# Designing an Antibody Fv Against a CheW-like Protein

The target was a bacterial CheW-like domain-containing protein, possibly just one domain of it.

Target sequence: MTRFGLFGCCQIDYAVPLLQLCKVVHGKNGFLLPGIEKTVVEVLVDDGRLVPLLFLPGLSHGDPGVARTAEYKIIVESEAGLIAFSADRTFGVVAENKGEILDSGENGIVGVAGNFKYKGKVFSILDVDFLAIKLTRGG

Starting Fv, with heavy (HC) and light (LC) chains each numbered sequentially: VH: QVQLQQWGAGLLKPSETLSLTCAVYGVFGDLYYWYWIRQPPGKGLEWIGEIDSDEDTKYNPSLKSRVTISVDTSKNQFSLKLSSVTAADTAVYYCARFEVTLREENLQERYIWGQGTMVTVSS VL: DIQMTQSPSSLSASVGDRVTITCRASQSVSRALNWYQQKPGKAPKLLIYAARRLSSGVPSRFSGSGSGTDFTLTISSLQPEDFATYYCQQEKDYPLTFGQGTKLEIK

Structure prediction before any mutation:
């Protein structure tokens, strides 16, 4: 029984598996590091741990300054460690069976595991482990 | 800390219907499930079923034909009915509530259990 | 149904020992795995959820690890109050299922 944390950024709505959701922080500032990967907006410090803030799928061409100043940061846990995403809207927690899972098919967006249709909105389901693995591989 | 309050008849004859009720007071989380779980004496735990915040139910297939879980939102109570009991249904019955709260920056998950009700089905 | 198998079935250890209990799922449950402690005559108490997250108020000597099918509960330095039966439980798929339990006895 999969559950999702739901949020939005820049006119796109996203879902993250609840098992991977750690916290939603307000107004947290990060650091720019020399040689930072292109997929990383900045690096946050949370409870003494380094947490890369990533560009969201479908928004990777967005302005890094907007991502850095977003009202919320969504911290999630992957098999490769903590990562974060920017959010300007949050929609709470919803069980999978309250909506419809739509597979991405052959034309899926990189870093999106599928779509969750719920109450007339479509949420891009983040592939958190894939996105985190790209960090460790330079990609 | 917080414990669910549960009650109901503890001694039944074969073929009777087991009926238990569970109550909790206070503010519910953003997502919650109300579970019934049983434990035969000296044995492990078995999930009976659940009812969620939208009153949707799921039952263990092994019990599905005999079990009904319902909620009374006006009293903040939920109930278990298990029909046609036999000696195999003798167990301690627990209600439990799973909560998720995504407020005030931190995700919080809690599992809150009732005290248990011993139900004995005699011959 | 996803079957959960715990090992060992029982264990004796001394205060201060490091104790490890394992749980194996018959198919992947990702990290949808909880650990409970149950003392005689009491309801189970949640120790670990989401495979490795410590429940509020649980001592830091308890830790969980694993993903997929293989999971471990560790008590880093056993205390007298840790005498109990321990259960793993998956919540990936219905029906929710528990391991058969591991009884921990203090020497």
């Amino acid at each position: 029984m999969t559950r999702f944390g739901l949020f939005g950024c820049c006119q796109i709505d996203y879902a993250v598996p609840l098992l991977q959701l750690c916290k939603v922080v307000h107004g947290k500032n990060g650091f720019l590091l020399p040689g930072i990967e292109k997929t990383v907006v900045e690096v946050l410090v949370d409870d003494g741990r380094l947490v890369p803030l990533l560009f969201l799928p479908g928004l990777s061409h967005g302005d890094p300054g907007v991502a850095r100043t977003a009202e919320y940061k969504i911290i999630v846990e992957s098999e490769a460690g903590l990562i974060a995403f920017s959010a300007d809207r949050t929609f709470g927690v919803v069980a999978e069976n309250k909506g419809e899972i739509l597979d991405s098919g052959e034309n899926g967006i990189v870093g999106v595991a599928g779509n969750f249709k719920y109450k007339g909105k479509v949420f891009s389901i983040l592939d958190v482990d894939f996105l985190a693995i790209k960090l460790t591989r330079g990609g | 800390q917080v414990q669910l309050q549960q009650w109901g008849a503890g001694l039944l004859k074969p073929s009777e219907t087991l009926s238990l009720t569970c109550a909790v007071y206070g503010v519910f989380g953003d997502l919650y499930y109300w579970y019934w779980i049983r434990q035969p004496p000296g044995k492990g735990l078995e999930w009976i079923g659940e009812i969620d915040s939208d009153e949707d139910t799921k039952y263990n297939p092994s019990l599905k034909s005999r079990v009904t879980i319902s909620v009374d939102t006006s009293k903040n109570q939920f109930s278990l009915k298990l029909s046609s009991v036999t000696a195999a249904d003798t167990a301690v019955y627990y209600c439990a509530r799973f909560e998720v709260t995504l407020r005030e920056e931190n995700l919080q998950e809690r599992y809150i259990w009732g005290q248990g009700t011993m139900v004995t089905v005699s011959s | 149904d996803i079957q959960m198998t715990q090992s060992p079935s029982s264990l004796s250890a001394s205060v201060g020992d490091r104790v490890t209990i394992t749980c194996r799922a018959s198919q992947s449950v990702s990290r949808a795995l909880n650990w409970y402690q149950q003392k005689p005559g009491k309801a189970p108490k949640l120790l670990i959820y989401a495979a490795r997250r410590l429940s509020s108020g649980v001592p830091s000597r308890f830790s969980g690890s694993g993903s997929g099918t293989d999971f471990t509960l560790t008590i880093s330095s056993l205390q007298p109050e840790d005498f109990a039966t321990y259960y793993c439980q998956q919540e990936k798929d219905y029906p929710l299922t528990f391991g058969q339990g591991t009884k921990l006895e203090i020497k």

All structures and effects on binding here were computed predictions, not measurements.

## 1. HC L102F + L107F

Against the target, HC L102F + L107F made for a better predicted binder and became the running best. In CDR-H3, HC Leu102 had reached only target Val24. HC Phe102 filled a largely nonpolar pocket including target Phe7, Leu21, Val24 and Ile74, and formed a backbone hydrogen bond with Gly92. HC Phe107 retained target Leu18 and Leu21 while adding Cys22 and Lys23. The larger rings probably buried more hydrophobic surface.

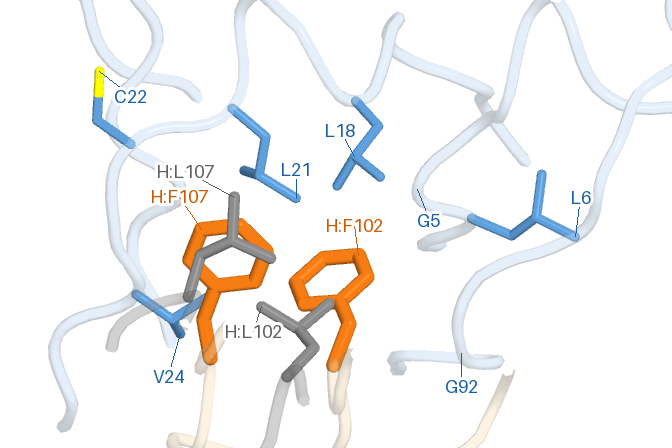
HC L102F + L107F near target Leu18, Leu21, Val24 and Gly92, with old side chains gray, new ones orange and target residues blue. The close-ups each come from a single predicted structure, whose polar contacts are dashed; only those that persist from model to model count as bonds in the text.

## 2. HC D52N + LC R31L

Binding-wise, the HC D52N + LC R31L variant was predicted to be severely impaired, and could not be placed reliably. HC Asp52 had formed a salt bridge with target Lys98, and LC Arg31 with target Glu77 and Glu79. Both swaps removed a complementary charge, so either could have been responsible.

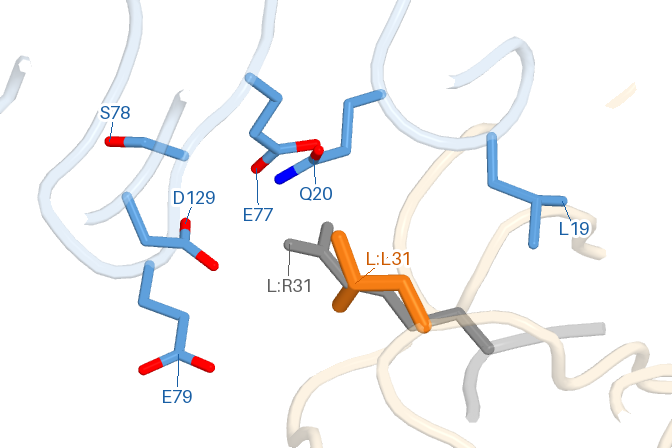
LC R31L near target Glu77 and Glu79.

## 3. HC F98W + E105Y + N106S + LC K92Y

With HC F98W + E105Y + N106S + LC K92Y in place, the target was predicted to be engaged better, and this variant became the running best. HC Phe98 had grazed target Leu18, whereas the broader tryptophan lay against both Leu18 and Arg3, plausibly improving the fit. At HC 105, tyrosine kept target Tyr72, gave up His26 and reached Asp88 through Thr90. HC 106 remained uninvolved, and LC 92 kept its backbone hydrogen bond to target Met1.

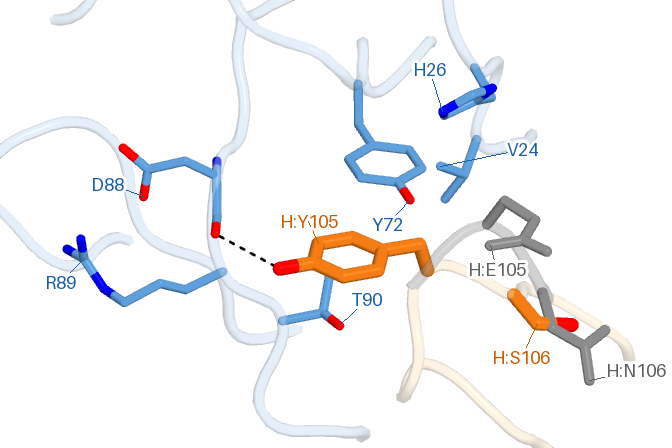
HC E105Y + N106S near target Tyr72, Asp88, Arg89 and Thr90.

## 4. HC L31V + F102L + LC R53T

Against the target, HC L31V + F102L + LC R53T made for a much worse predicted binder. All three side chains shrank. HC Val31 lost target Arg3, and HC Leu102 left much of the pocket empty. LC Arg53 had paired with target Glu77 and hydrogen-bonded to the backbone from Leu19 to Leu21; threonine, short and uncharged, did neither.

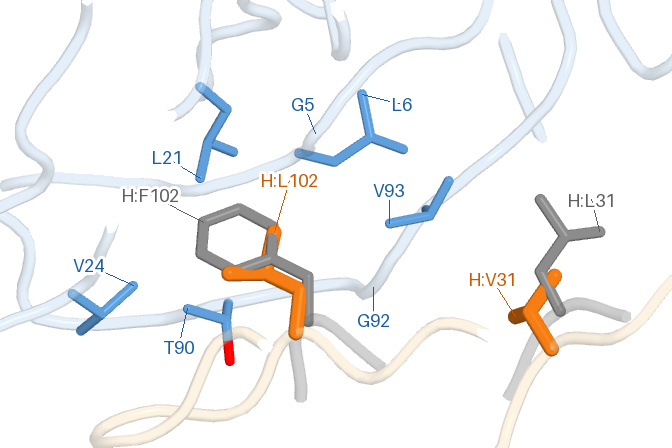
HC F102L + L31V near target Leu21, Val24, Gly92 and Val93.

## 5. HC Y33R + F102Y + F107S + LC A32F

Binding-wise, the HC Y33R + F102Y + F107S + LC A32F variant was heavily impaired in the prediction, with no trustworthy placement. HC Tyr33 had hydrogen-bonded to target Arg3, which an arginine might repel. Serine removed the HC 107 ring from target Leu18 and Leu21, while HC 102 and LC 32 gained bulk. No single cause could be separated.

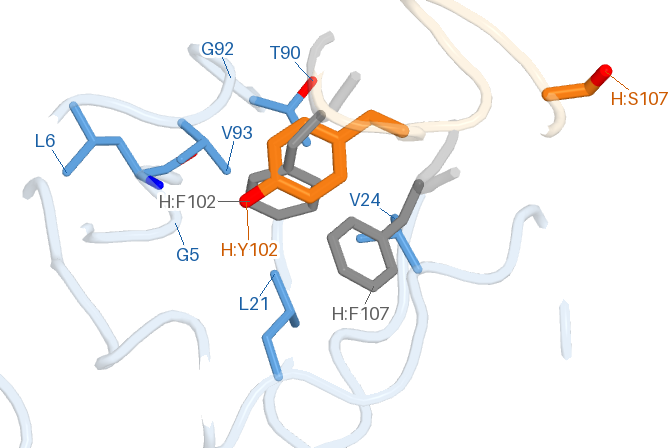
HC F102Y + F107S near target Leu6, Leu21 and Val24.

## 6. HC R103T + Q108R + LC E91D

With HC R103T + Q108R + LC E91D in place, modelled engagement improved, giving a new running best. LC Glu91 had only brushed target Met1, whereas aspartate formed a salt bridge with target Arg3. HC Thr103 gave up arginine's contacts with target Phe91 and Gly92, while neighbouring HC Glu104 settled against target Tyr72, Arg89 and Thr90. HC 108 stayed uninvolved. Either the salt bridge or the loop's adjustment may have helped.

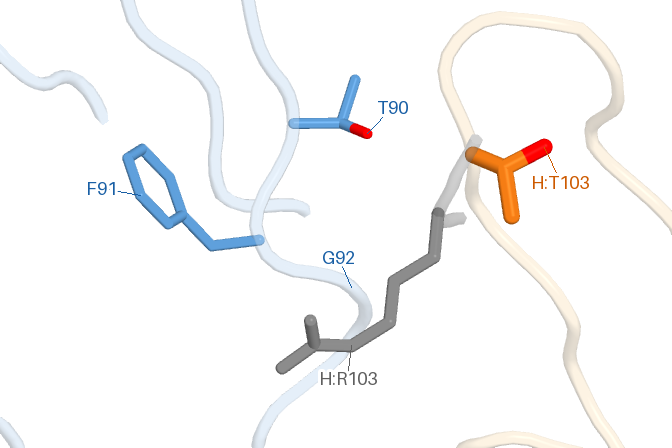
HC R103T beside target Thr90, Phe91 and Gly92.

## 7. HC Y33W + F102Y + Y105F

Against the target, HC Y33W + F102Y + Y105F made for a worse predicted binder. HC Trp33 still touched target Arg3 but lost the hydrogen bond, and HC Phe105 left target Tyr72 for His26. HC Tyr102 hydrogen-bonded to the target Leu6 backbone but lost Phe7 and Ile74, suggesting that its hydroxyl hindered seating in the pocket.

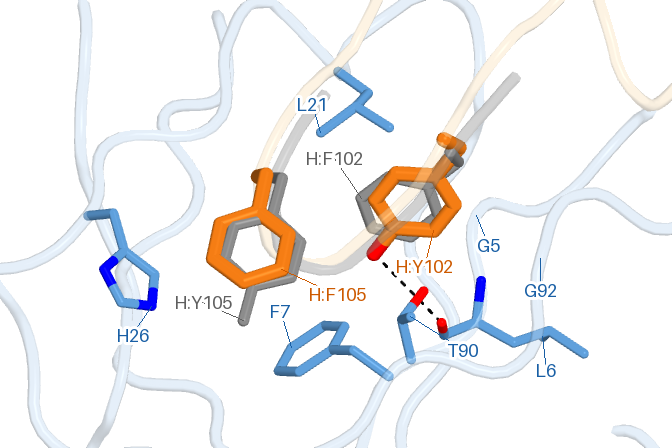
HC F102Y + Y105F near target Leu6, Phe7 and His26.

## 8. HC E55G + Y105E + LC V29I + Y92D

Binding-wise, the HC E55G + Y105E + LC V29I + Y92D variant was predicted to be essentially unchanged, so the running best stayed. HC 105 lost its hold on target Tyr72, apparently a dispensable contact. HC 55 and LC 29 made no lasting contacts, and LC 92 bonded to target Met1 through its backbone, which aspartate could do equally well.

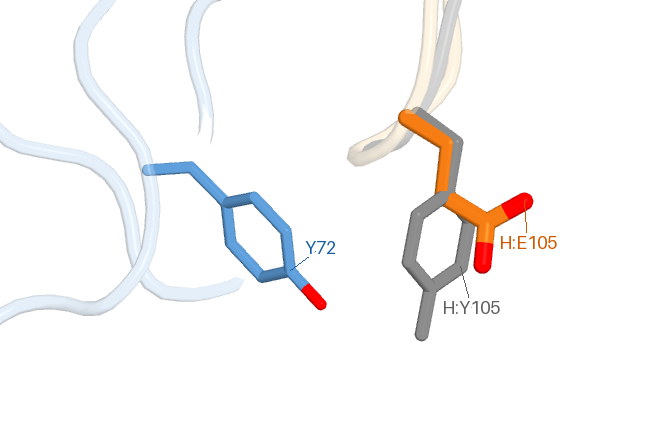
HC Y105E beside target Tyr72.

## 9. HC D54L + Y105F + F107D + LC S30Y

With HC D54L + Y105F + F107D + LC S30Y in place, predicted engagement was far worse than the running best's, and no dependable complex emerged. HC Leu54 could not replace aspartate's salt bridge to target Lys98, and HC Asp107 put a charge where a ring had covered target leucines. These seemed likelier causes than the peripheral swaps at HC 105 and LC 30.

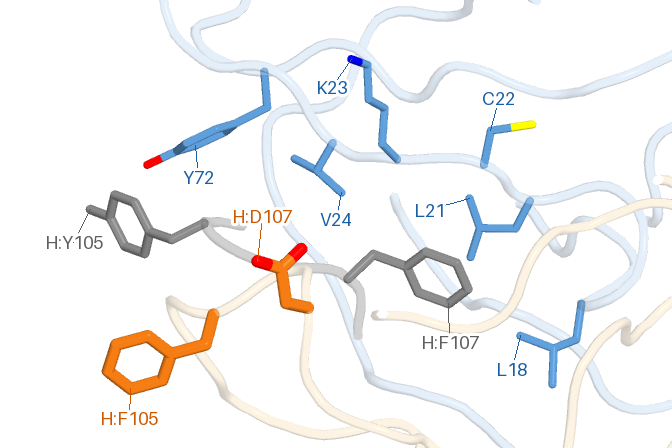
HC F107D + Y105F laid onto the earlier design's pose, near target Leu18, Leu21 and Tyr72.

## 10. HC Y105D + F107T + LC D93S

Against the target, HC Y105D + F107T + LC D93S made for a much poorer predicted binder. HC Thr107 kept only target Lys23, abandoning Leu18, Leu21 and Cys22. HC Asp105 moved from target Tyr72 to Val25 and His26, and LC 93 still just skimmed target Met1. Since HC 105 had tolerated an acid before, lost hydrophobic packing at HC 107 was the likeliest explanation.

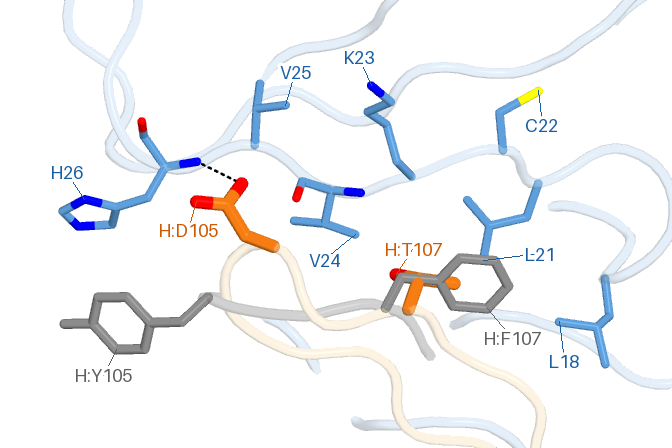
HC F107T + Y105D near target Leu18 and Leu21 through His26.

## 11. HC W98Q + LC A32Q + A50W + R53V

Binding-wise, the HC W98Q + LC A32Q + A50W + R53V variant was impaired in the model. HC Gln98 lost target Leu18 and scarcely reached Arg3, while LC Val53 lost all of arginine's contacts, including target Glu77. LC Trp50 newly covered target Leu18 and Leu19, and LC Gln32 hydrogen-bonded to the target Met1 backbone, but these gains apparently did not compensate.

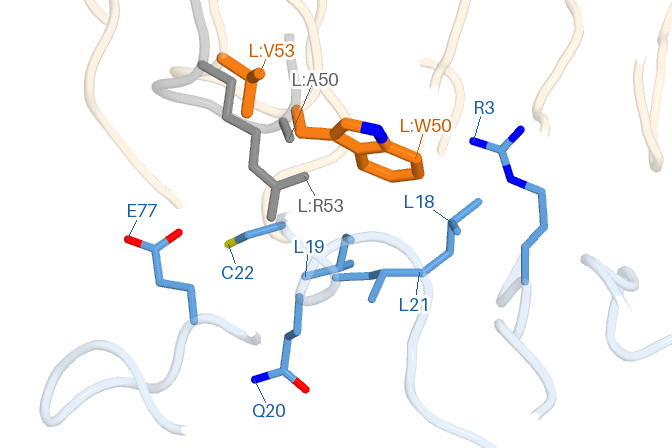
LC R53V + A50W near target Leu18, Leu19 and Glu77.

## 12. LC V29I + R52K

With LC V29I + R52K in place, the target was predicted to be engaged about as well as by the running best, which was retained. Lysine kept the positive charge at LC 52 and its salt bridge with target Glu77. LC 29 remained outside the interface.

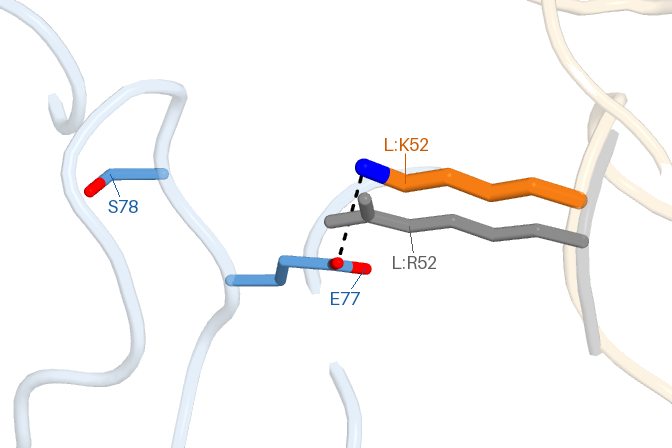
LC R52K beside target Glu77 and Ser78.

## 13. HC F102H + LC A32N + R52H + R53V

Against the target, HC F102H + LC A32N + R52H + R53V made for a far worse predicted binder, whose placement was uncertain. The smaller, polar HC His102 probably suited the pocket poorly, and both CDR-L2 arginines that had paired with target Glu77 were gone. LC Ala32 had contributed only a slight touch on target Leu19.

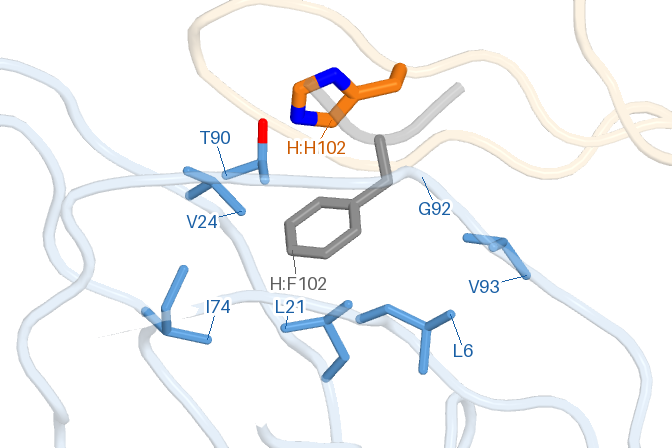
HC F102H near target Leu21, Val24 and Ile74.

## 14. HC R110A + Y111R + LC R52K

Binding-wise, the HC R110A + Y111R + LC R52K variant was about unchanged in the prediction and was not carried forward. Neither HC position held the target before or after, and LC Lys52 again paired with target Glu77. The salt bridge from LC Asp91 to target Arg3 disappeared, suggesting that it was not essential.

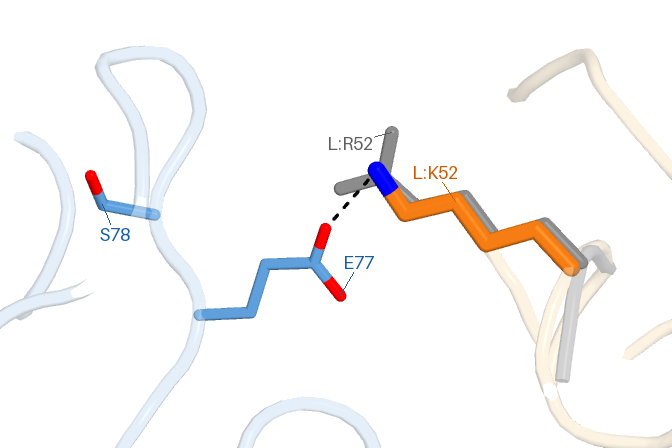
LC R52K with target Glu77 and Ser78.

## 15. HC L31I + V100L + F102Y

With HC L31I + V100L + F102Y in place, predicted engagement fell far below the running best's, leaving no credible binding geometry. HC Leu31 and Val100 had both rested on target Val93, the latter also on Leu18. HC Tyr102 had fitted into the pocket in variant 7, so reshaping its neighbours as well may have crowded the site.

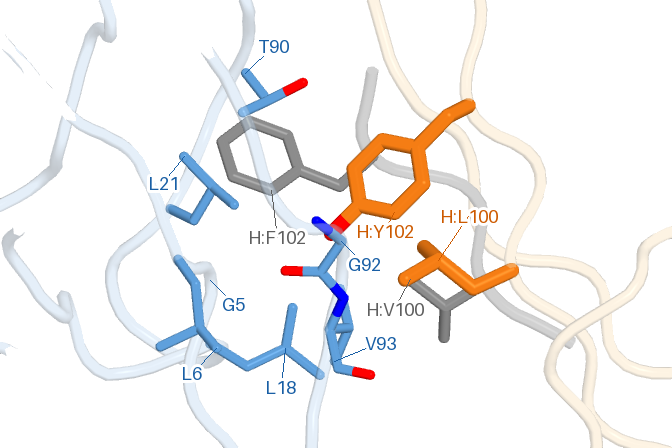
HC F102Y + V100L laid onto the earlier design's pose, near target Leu18, Gly92 and Val93.

## 16. LC S30W + R52S

Against the target, LC S30W + R52S made for a practically unchanged predicted binder, and the running best stood. LC Ser30 had grazed target Leu19, whereas tryptophan spread across Pro17, Leu19 and Gln20. LC Ser52 lost the salt bridge with target Glu77. Gain and loss may have cancelled, or both may have been minor.

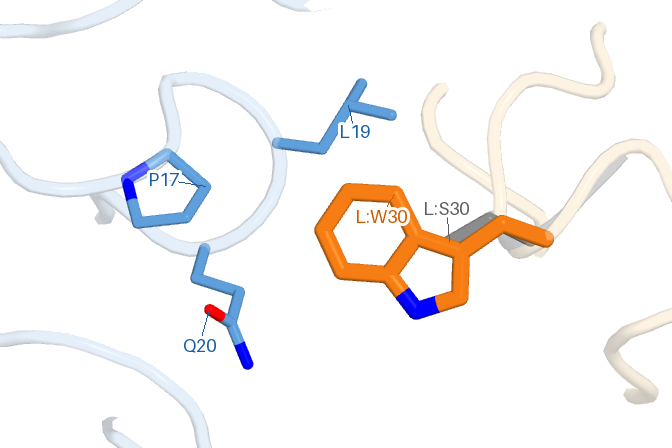
LC S30W beside target Pro17, Leu19 and Gln20.

## The best design and what the target wants

Variant 6, carrying the swaps of variants 1 and 3 as well, was best overall, with a confidently modelled interface and far better predicted binding than the start.

Final sequence: VH: QVQLQQWGAGLLKPSETLSLTCAVYGVFGDLYYWYWIRQPPGKGLEWIGEIDSDEDTKYNPSLKSRVTISVDTSKNQFSLKLSSVTAADTAVYYCARWEVTFTEYSFRERYIWGQGTMVTVSS VL: DIQMTQSPSSLSASVGDRVTITCRASQSVSRALNWYQQKPGKAPKLLIYAARRLSSGVPSRFSGSGSGTDFTLTISSLQPEDFATYYCQQDYDYPLTFGQGTKLEIK

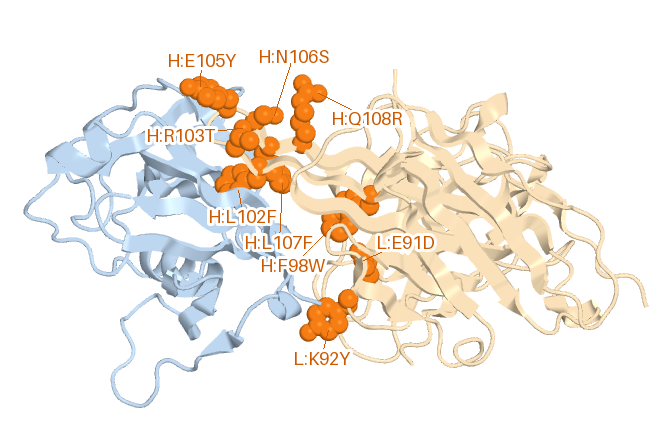
The final complex, with the target pale blue, the binder pale orange and side chains differing from the start as orange spheres.

The predictions favored a hydrophobic CDR-H3 core: HC Phe102 in the pocket around target Phe7, Leu21, Val24 and Ile74, HC Phe107 over target Leu18 and Leu21, and HC Trp98 against target Arg3 and Leu18. HC Leu31 and Val100 covered target Val93, while HC Tyr33 hydrogen-bonded to target Arg3.

Around that core they favored complementary charges, with HC Asp52, Asp54 and Asp56 facing target Lys98, and LC Arg31 and Arg53 facing target Glu77. HC 105, LC 52 and LC 92 were more tolerant.

They disfavored variants with smaller or more polar residues at HC 98, 102 or 107, even tyrosine at HC 102, and those removing the charge at HC 52, HC 54, LC 31 or LC 53. Because swaps always came in groups, each preference remained an inference.